Target, a transthyretin/hydroxyisourate hydrolase domain-containing protein from Pseudomonadota: MAVVSSHALNAVDGSHAGGIAVRLINLDTGETLFDTTMDEGGRLVREIADPEPTARYEMVFETGDYWESRVAQTHGVRIMHEAVVRFTMPDPAGRYHVPLILSPHGLSLWCSTEHG

Starting design, a 94-residue minibinder: GIINYDLEDVAASMKRAARAVKKRYPSVAKEALDELVDELVEVVKKYGDGVTEDSLKFIAEHVLQMFGQNRSLGYNVPPESSANVYKTAIEQAQ

Co-folded model of the target and the binder:
């Protein structure tokens, strides 16, 4: 049983970025493993049964809707509407943490396993 | 908790990262970057137990870069907001 987790944060005001739609896709098979929303605290935790150890996985965060709902005015034209990360899950019992820091025109994310 | 880092090494890494941000985004005031580093150091003192030195440094680099970028684009980002992002991020790394 693997675990995929995330936490979304707003780099402008320091708040938790809640309610963002997020999905995980096995790119090799086309299977959607989950398609859900991050909670009000911007958190996601999902168990994955038997991930394929060599498969390419893609996690998609629908960040455009977040920015459209939160600011009356932004600087410049926003062209980023999704945050996307591709990673592997070679350990079927691994914990894969994929935190996300959002800006209107920027993105910072990284992946960690087991220990921070 | 358990302290898995050398605070002096973490602070030095943050100062190096802040200098890189100033070079990349010259319009961002050095004083604002210095204030953010000071706040990040205080976050490590209060909340860094159980977090590895590498994670404290890596996450700080991300926070400093996002601060610099947003300020350079005209967003008014208080250092306190960026420090709160850092606090939350390192708590997830514990």
């Amino acid at each position: 049983m693997a675990v995929v987790s995330s936490h979304a944060l707003n780099a402008v005001d320091g708040s938790h970025a809640g309610g963002i739609a997020v999905r995980l896709i096995n790119l090799d098979t086309g299977e959607t493993l989950f398609d859900t929303t991050m909670d009000e605290g911007g958190r996601l935790v999902r168990e994955i049964a038997d991930p394929e150890p060599t498969a390419r996985y893609e996690m998609v965060f629908e960040t455009g809707d977040y920015w459209e709902s939160r600011v009356a005015q932004t600087h410049g034209v926003r062209i980023m509407h999704e945050a996307v990360v591709r990673f592997t899950m070679p350990d079927p019992a691994g914990r894969y943490h994929v935190p996300l820091i959002l800006s209107p025109h920027g993105l910072s994310l990284w992946c960690s396993t087991e220990h921070g | 908790g358990i302290i898995n880092y050398d605070l002096e090494d973490v602070a030095a890494s943050m100062k190096r990262a802040a200098r890189a941000v100033k070079k990349r985004y010259p319009s961002v005031a050095k004083e604002a970057l210095d204030e953010l580093v000071d706040e990040l150091v205080e976050v490590v003192k209060k909340y860094g137990d159980g977090v590895t030195e590498d994670s404290l440094k890596f996450i700080a680099e991300h926070v400093l870069q996002m601060f610099g970028q947003n300020r350079s684009l005209g967003y008014n980002v208080p250092p306190e907001s960026s420090a709160n992002v850092y606090k939350t991020a390192i708590e997830q790394a514990q």

The site is a patch of target strands bordered by loops. The strands present hydrophobic L9, I101 and L107 alongside polar H7, R43, H97, S103 and S108, while the loops supply A11 to G14, H16, H75, P104, H105 and W110. The binder meets this surface with helix 3, helix 4 and the loop between them. All structures and outcomes here come from computation, and none is measured in an assay. Each variant is built on and compared with the reference, the best design so far, and mutations always refer to the binder.

The first variant carries L73Q in helix 3, where the leucine rests against target H105 and makes a backbone hydrogen bond to target H75. As modeled, it appears to leave binding unaffected. The glutamine still lies against H105, though the hydrogen bond is absent, which suggests that this contact does not need a hydrophobic side chain. The starting design remains the reference.

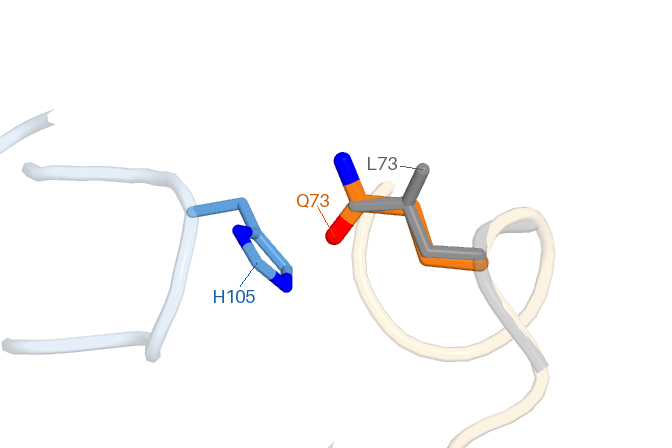
L73Q beside target H105, with the old side chain in gray, the new one in orange and the target in blue. The close-ups each come from a single predicted structure, whose polar contacts are dashed; the text counts only contacts that most of the models share.

F58W enlarges a helix 3 ring that sits against target W110. Following this mutation, predicted binding is essentially unaltered. The tryptophan keeps the W110 contact, while binder N84 loses its hydrogen bond to the backbone of target G14. Extra aromatic surface seems to bring no net benefit.

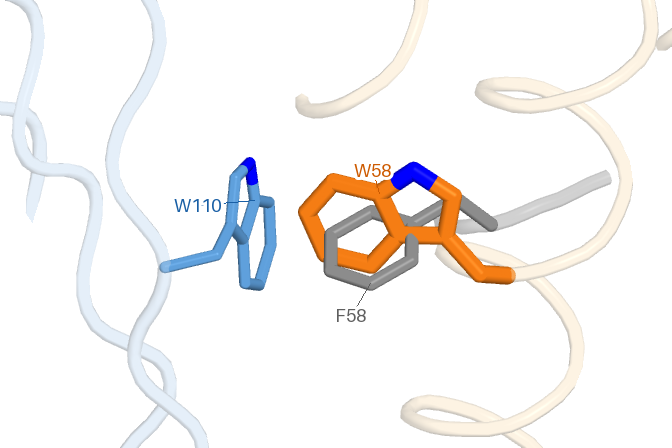
F58W next to target W110.

Q92D, in helix 4, replaces a glutamine that touches target H7 and H97 and hydrogen-bonds to target R43. The model suggests that affinity is higher than before. The aspartate lies against H7 and now hydrogen-bonds to it. A short, negatively charged side chain plausibly suits this corner of histidines and arginine. Q92D is carried forward in the new reference.

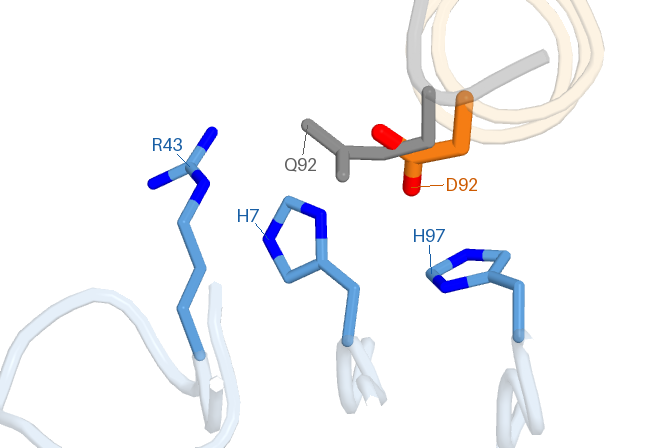
Q92D with target H7, R43 and H97.

L73Q is next made on the D92 background, where the leucine has the same contacts with target H75 and H105. This sequence is predicted to bind about as tightly as the reference. Here the glutamine preserves both the backbone hydrogen bond and the packing, so the two residues look interchangeable in either background.

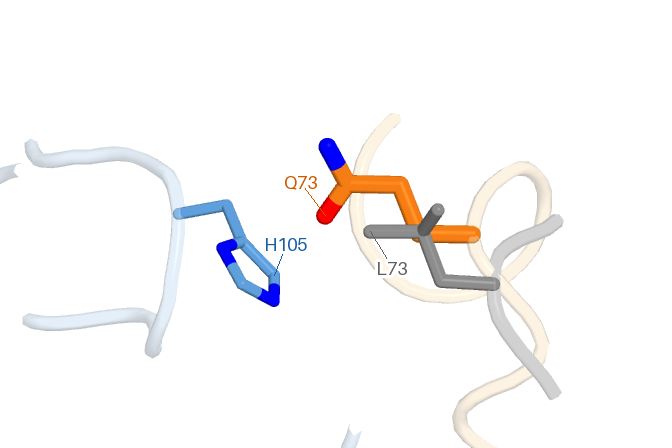
L73Q and target H105.

S81Y puts a large ring in place of a helix 4 serine that touches target D13 and hydrogen-bonds to its backbone. In the model, binding appears unaffected. The tyrosine leans on D13 without the hydrogen bond, so either that bond contributes little or the ring's packing makes up for it.

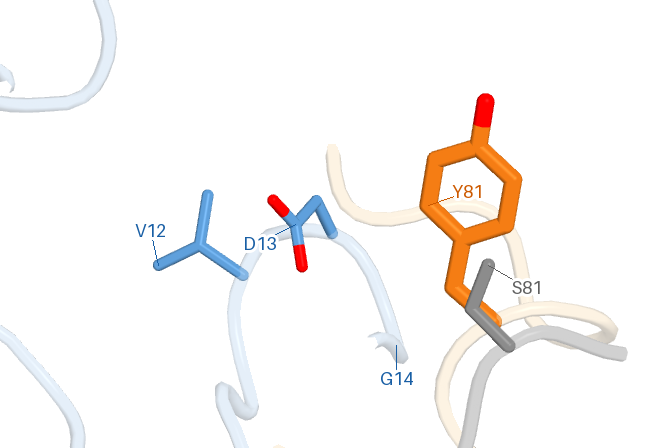
S81Y beside target V12, D13 and G14.

Y75S and P78W come together in the binder's loop. The tyrosine nestles among target V12, T74, H75 and P104 and hydrogen-bonds to the H75 backbone, whereas the proline only grazes V12. Following these mutations, predicted binding is greatly reduced. The binder can no longer be placed reliably, so there are no new contacts to interpret. Removing a ring that bridges several target loops is a likely cause, but exchanging a rigid proline for a bulky tryptophan could also disturb the binder's loop.

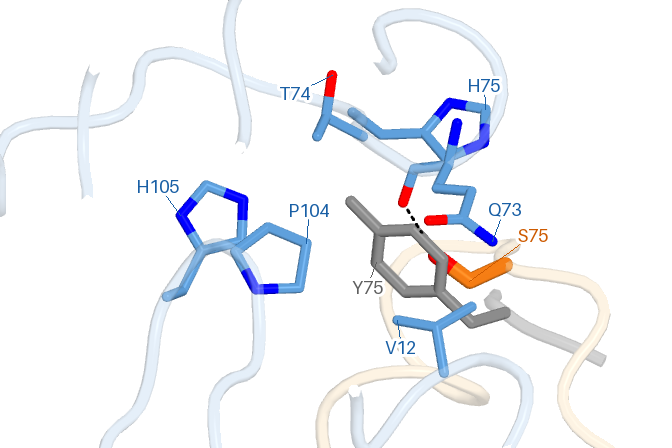
Y75S among target V12, T74, H75, P104 and H105.

M66V and N70L alter helix 3 at the center of the site. The methionine spreads over target A11, I101, S103, L107 and S108, and the asparagine hydrogen-bonds to S103. The model suggests that affinity stays about where it was. The valine reaches only I101, while the leucine touches target A11, V12 and S103. New packing at position 70 may offset what the shorter residue at 66 gives up, although neither mutation is tested alone.

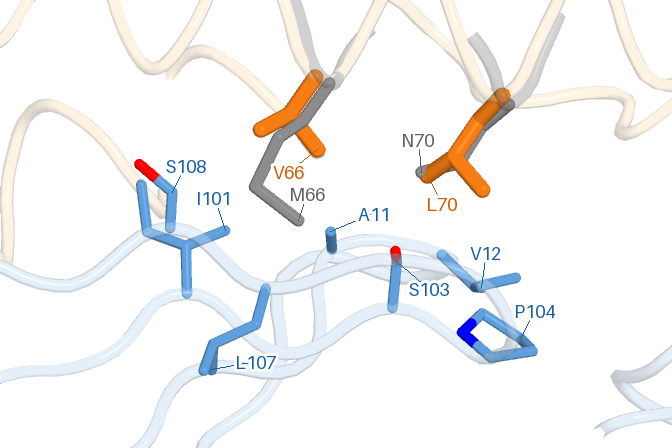
M66V and N70L with target A11, V12, I101, S103, L107 and S108.

D92R reverses the charge of the aspartate that touches and hydrogen-bonds to target H7. The resulting sequence is predicted to bind more loosely. The arginine loses H7 and rests against target H97 instead. Its length may fit poorly here, and its positive charge is probably unwelcome near target R43.

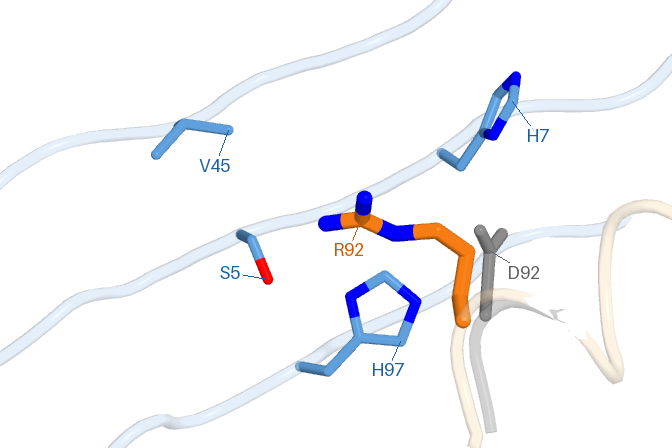
D92R with target S5, H7, V45 and H97.

S81H again replaces the serine that hydrogen-bonds to the backbone of target D13. As modeled, it appears to make little difference to binding. The histidine bonds to the backbones of target V12 and D13 and lies against D13 and G14. These richer contacts do not explain the flat result, and the reference keeps its serine.

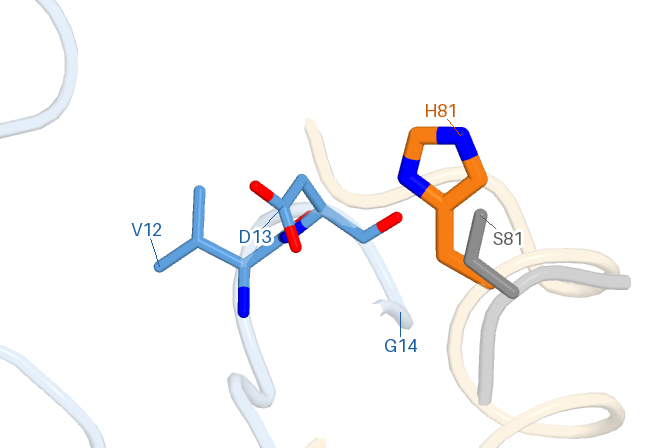
S81H alongside target V12, D13 and G14.

D92H exchanges the aspartate at target H7 for a mostly neutral ring. Following this mutation, computed binding is reduced. The histidine still touches H7 and hydrogen-bonds to it, so those contacts alone cannot account for the difference. With glutamine, arginine and histidine all ranking below aspartate, negative charge is the likeliest advantage at this position, perhaps helped by small size.

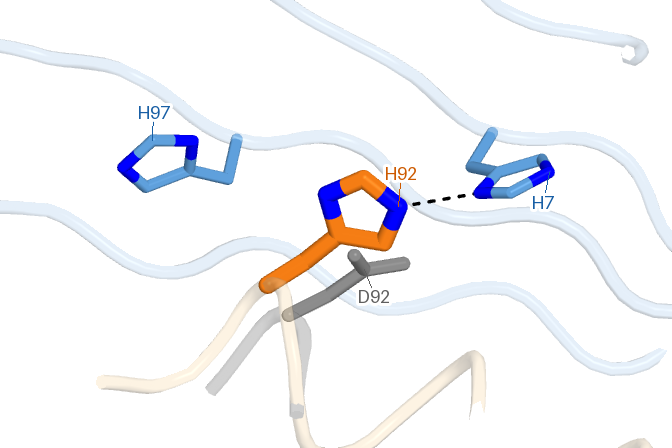
D92H near target H7 and H97.

F58L removes the aromatic ring that meets target W110. The model suggests that affinity is much the same as before. The leucine makes no lasting contact with the target. Since neither enlarging the ring nor removing it matters much, position 58 probably carries little of the interface.

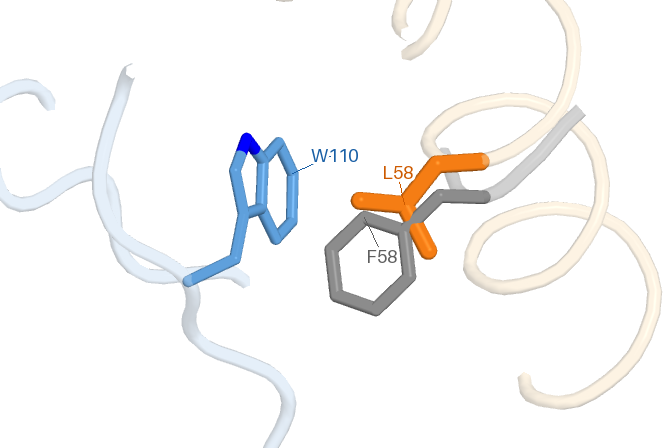
F58L and target W110.

G74Q adds a side chain to a loop glycine that only brushes target H75. This variant is expected to bind with unchanged tightness. The glutamine likewise makes only glancing contact with H75, suggesting that there is room for a side chain here but little for it to engage.

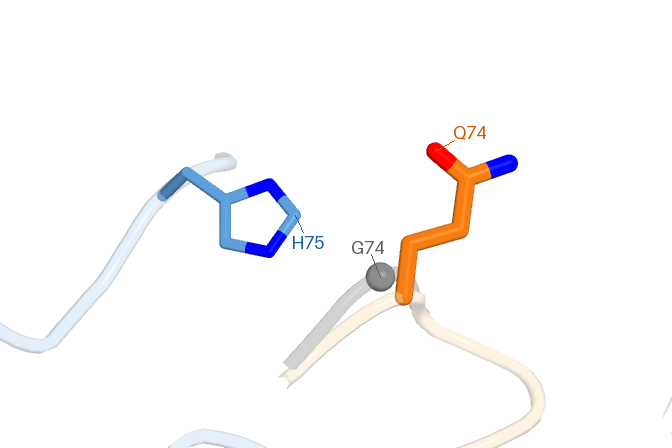
G74Q near target H75.

M66F and N70T replace the methionine lying over target A11, I101, S103, L107 and S108, and the asparagine bonded to S103. In the model, the pair appears to impair binding severely. No dependable bound arrangement emerges. A rigid phenyl ring may be too bulky for the space that methionine fills, and threonine may be too short to reach S103. The earlier M66V and N70L pair gives up that hydrogen bond without a net penalty, so its loss alone is an unlikely explanation.

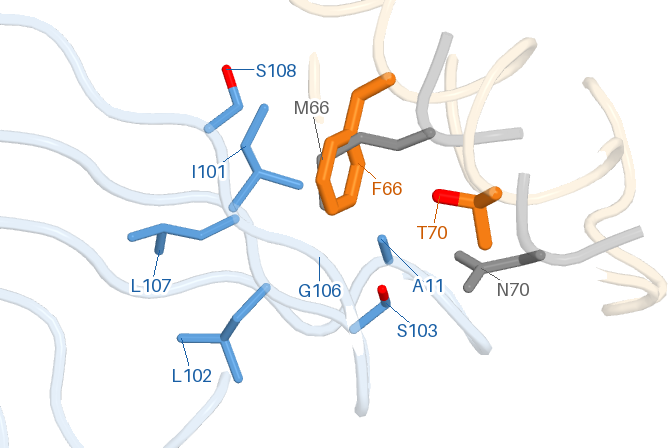
M66F and N70T with target A11, I101, S103, L107 and S108.

T88V swaps a hydroxyl for a methyl group on a helix 4 residue that touches target L9. Following the swap, predicted binding is about the same. The valine contacts target H7 and H16 as well as L9, but it is nearly the same size as threonine and perhaps buries little additional surface.

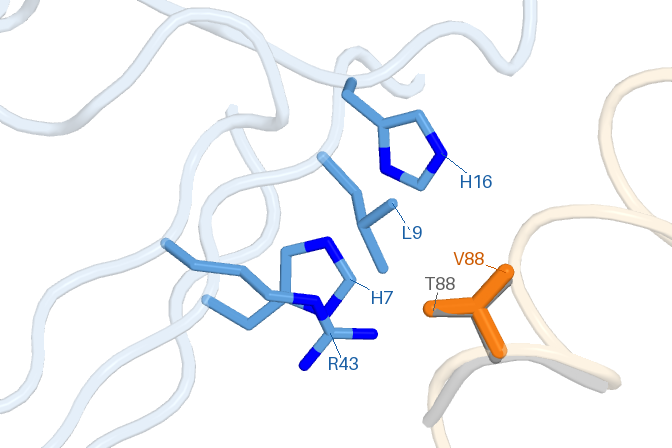
T88V with target H7, L9, H16 and R43.

Q69N shortens a helix 3 glutamine that skims target H105 and G106. The model leaves affinity roughly where it was. The asparagine retains only a faint contact with G106, consistent with a position that contributes little in this reference.

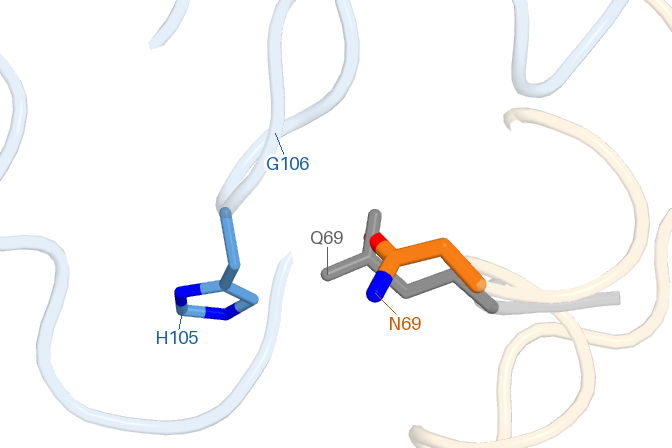
Q69N beside target H105 and G106.

Q69I and V77E change that same lightly engaged glutamine and a loop valine that sits against target V12. The sequence containing both is predicted to bind far more loosely. Its position on the target is too uncertain for contacts to be assigned. Pressing a charged glutamate against hydrophobic V12 would be costly because the carboxylate must shed water, but the branched isoleucine in helix 3 could share the responsibility.

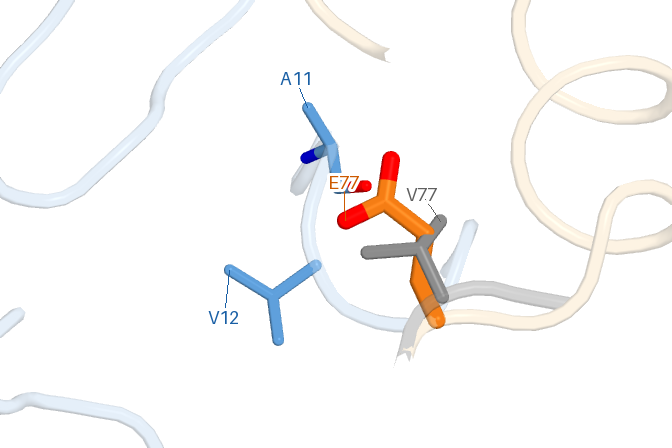
V77E next to target A11 and V12.

G74Y and T88Y place tyrosines at the loop glycine near target H75 and at the threonine on target L9. As modeled, they appear to enhance binding greatly. Binder Y74 hardly reaches H75, whereas Y88 lies against both L9 and target H16. Elsewhere, binder H62 stops packing against target S108. The contacts point to Y88, whose broad ring could cover L9 and H16 more fully than threonine or valine does, but no variant separates the two mutations. Both join D92 in the new reference.

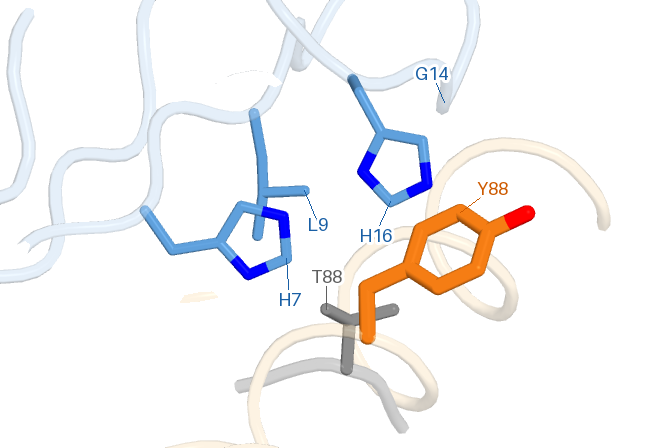
T88Y with target H7, L9, G14 and H16.

M66H replaces the central methionine, which in this reference touches target I101, S103, G106, L107 and S108. Following this mutation, predicted binding is strongly enhanced. The histidine fits against target A11, I101 and L107 and hydrogen-bonds to S103 and S108. Its ring probably suits this mixed surface because it covers the hydrophobic residues while offering nitrogens to the serine hydroxyls, which methionine, valine and phenylalanine cannot do.

Other contacts shift too. Binder H62 regains its packing with target S108, and binder Q69 settles against target H105 and bonds to its backbone. Binder I59 and H62 lose contact with target W110, as does binder D92 with target H97. M66H is kept.

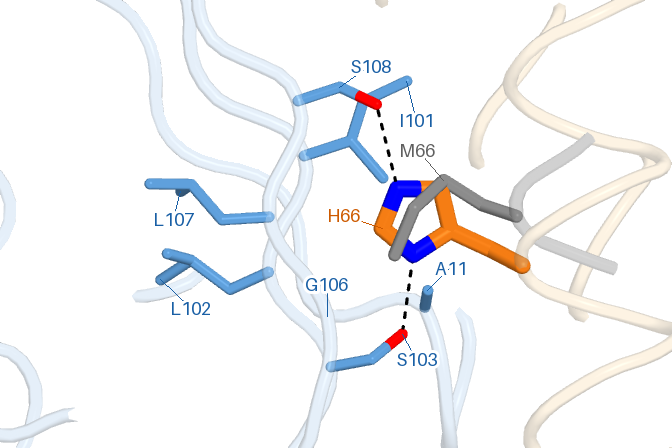
M66H among target A11, I101, S103, L107 and S108.

The best design overall ranks far above the start and has a confidently predicted interface. It combines M66H, G74Y, T88Y and Q92D: GIINYDLEDVAASMKRAARAVKKRYPSVAKEALDELVDELVEVVKKYGDGVTEDSLKFIAEHVLQHFGQNRSLYYNVPPESSANVYKYAIEDAQ

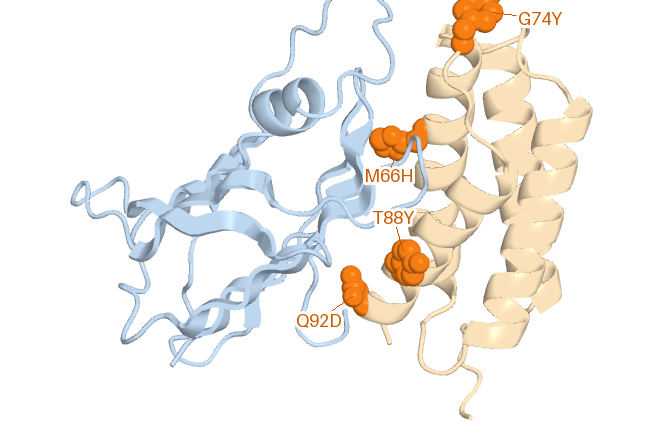
The final complex, with the target in pale blue, the binder in pale orange and the side chains that differ from the start as orange spheres.

Against this target, the predictions favor a binder that matches the strands' mixture of hydrophobic and polar groups. The clearest preferences, each isolated by a single mutation, are histidine at binder position 66, bonding to target S103 and S108 over I101 and L107, and aspartate at 92, bonding to target H7 and, in the final model, forming a salt bridge with target R43. A tyrosine at 88 across target L9 and H16 also appears favored, though its evidence is shared with binder Y74. Binder V85, never varied, covers target L9, G14 and I101, and the best design retains aromatic Y75 and hydrophobic V77 around target V12.

Binder positions 58, 73 and 81 tolerate the substitutions tried without a predicted gain. The predictions argue against arginine or histidine at 92 and, more strongly, against the pairs Y75S with P78W, M66F with N70T, and Q69I with V77E. By inference from those pairs, they favor keeping the ring at 75, avoiding a bulky nonpolar ring at 66, and keeping charge away from target V12.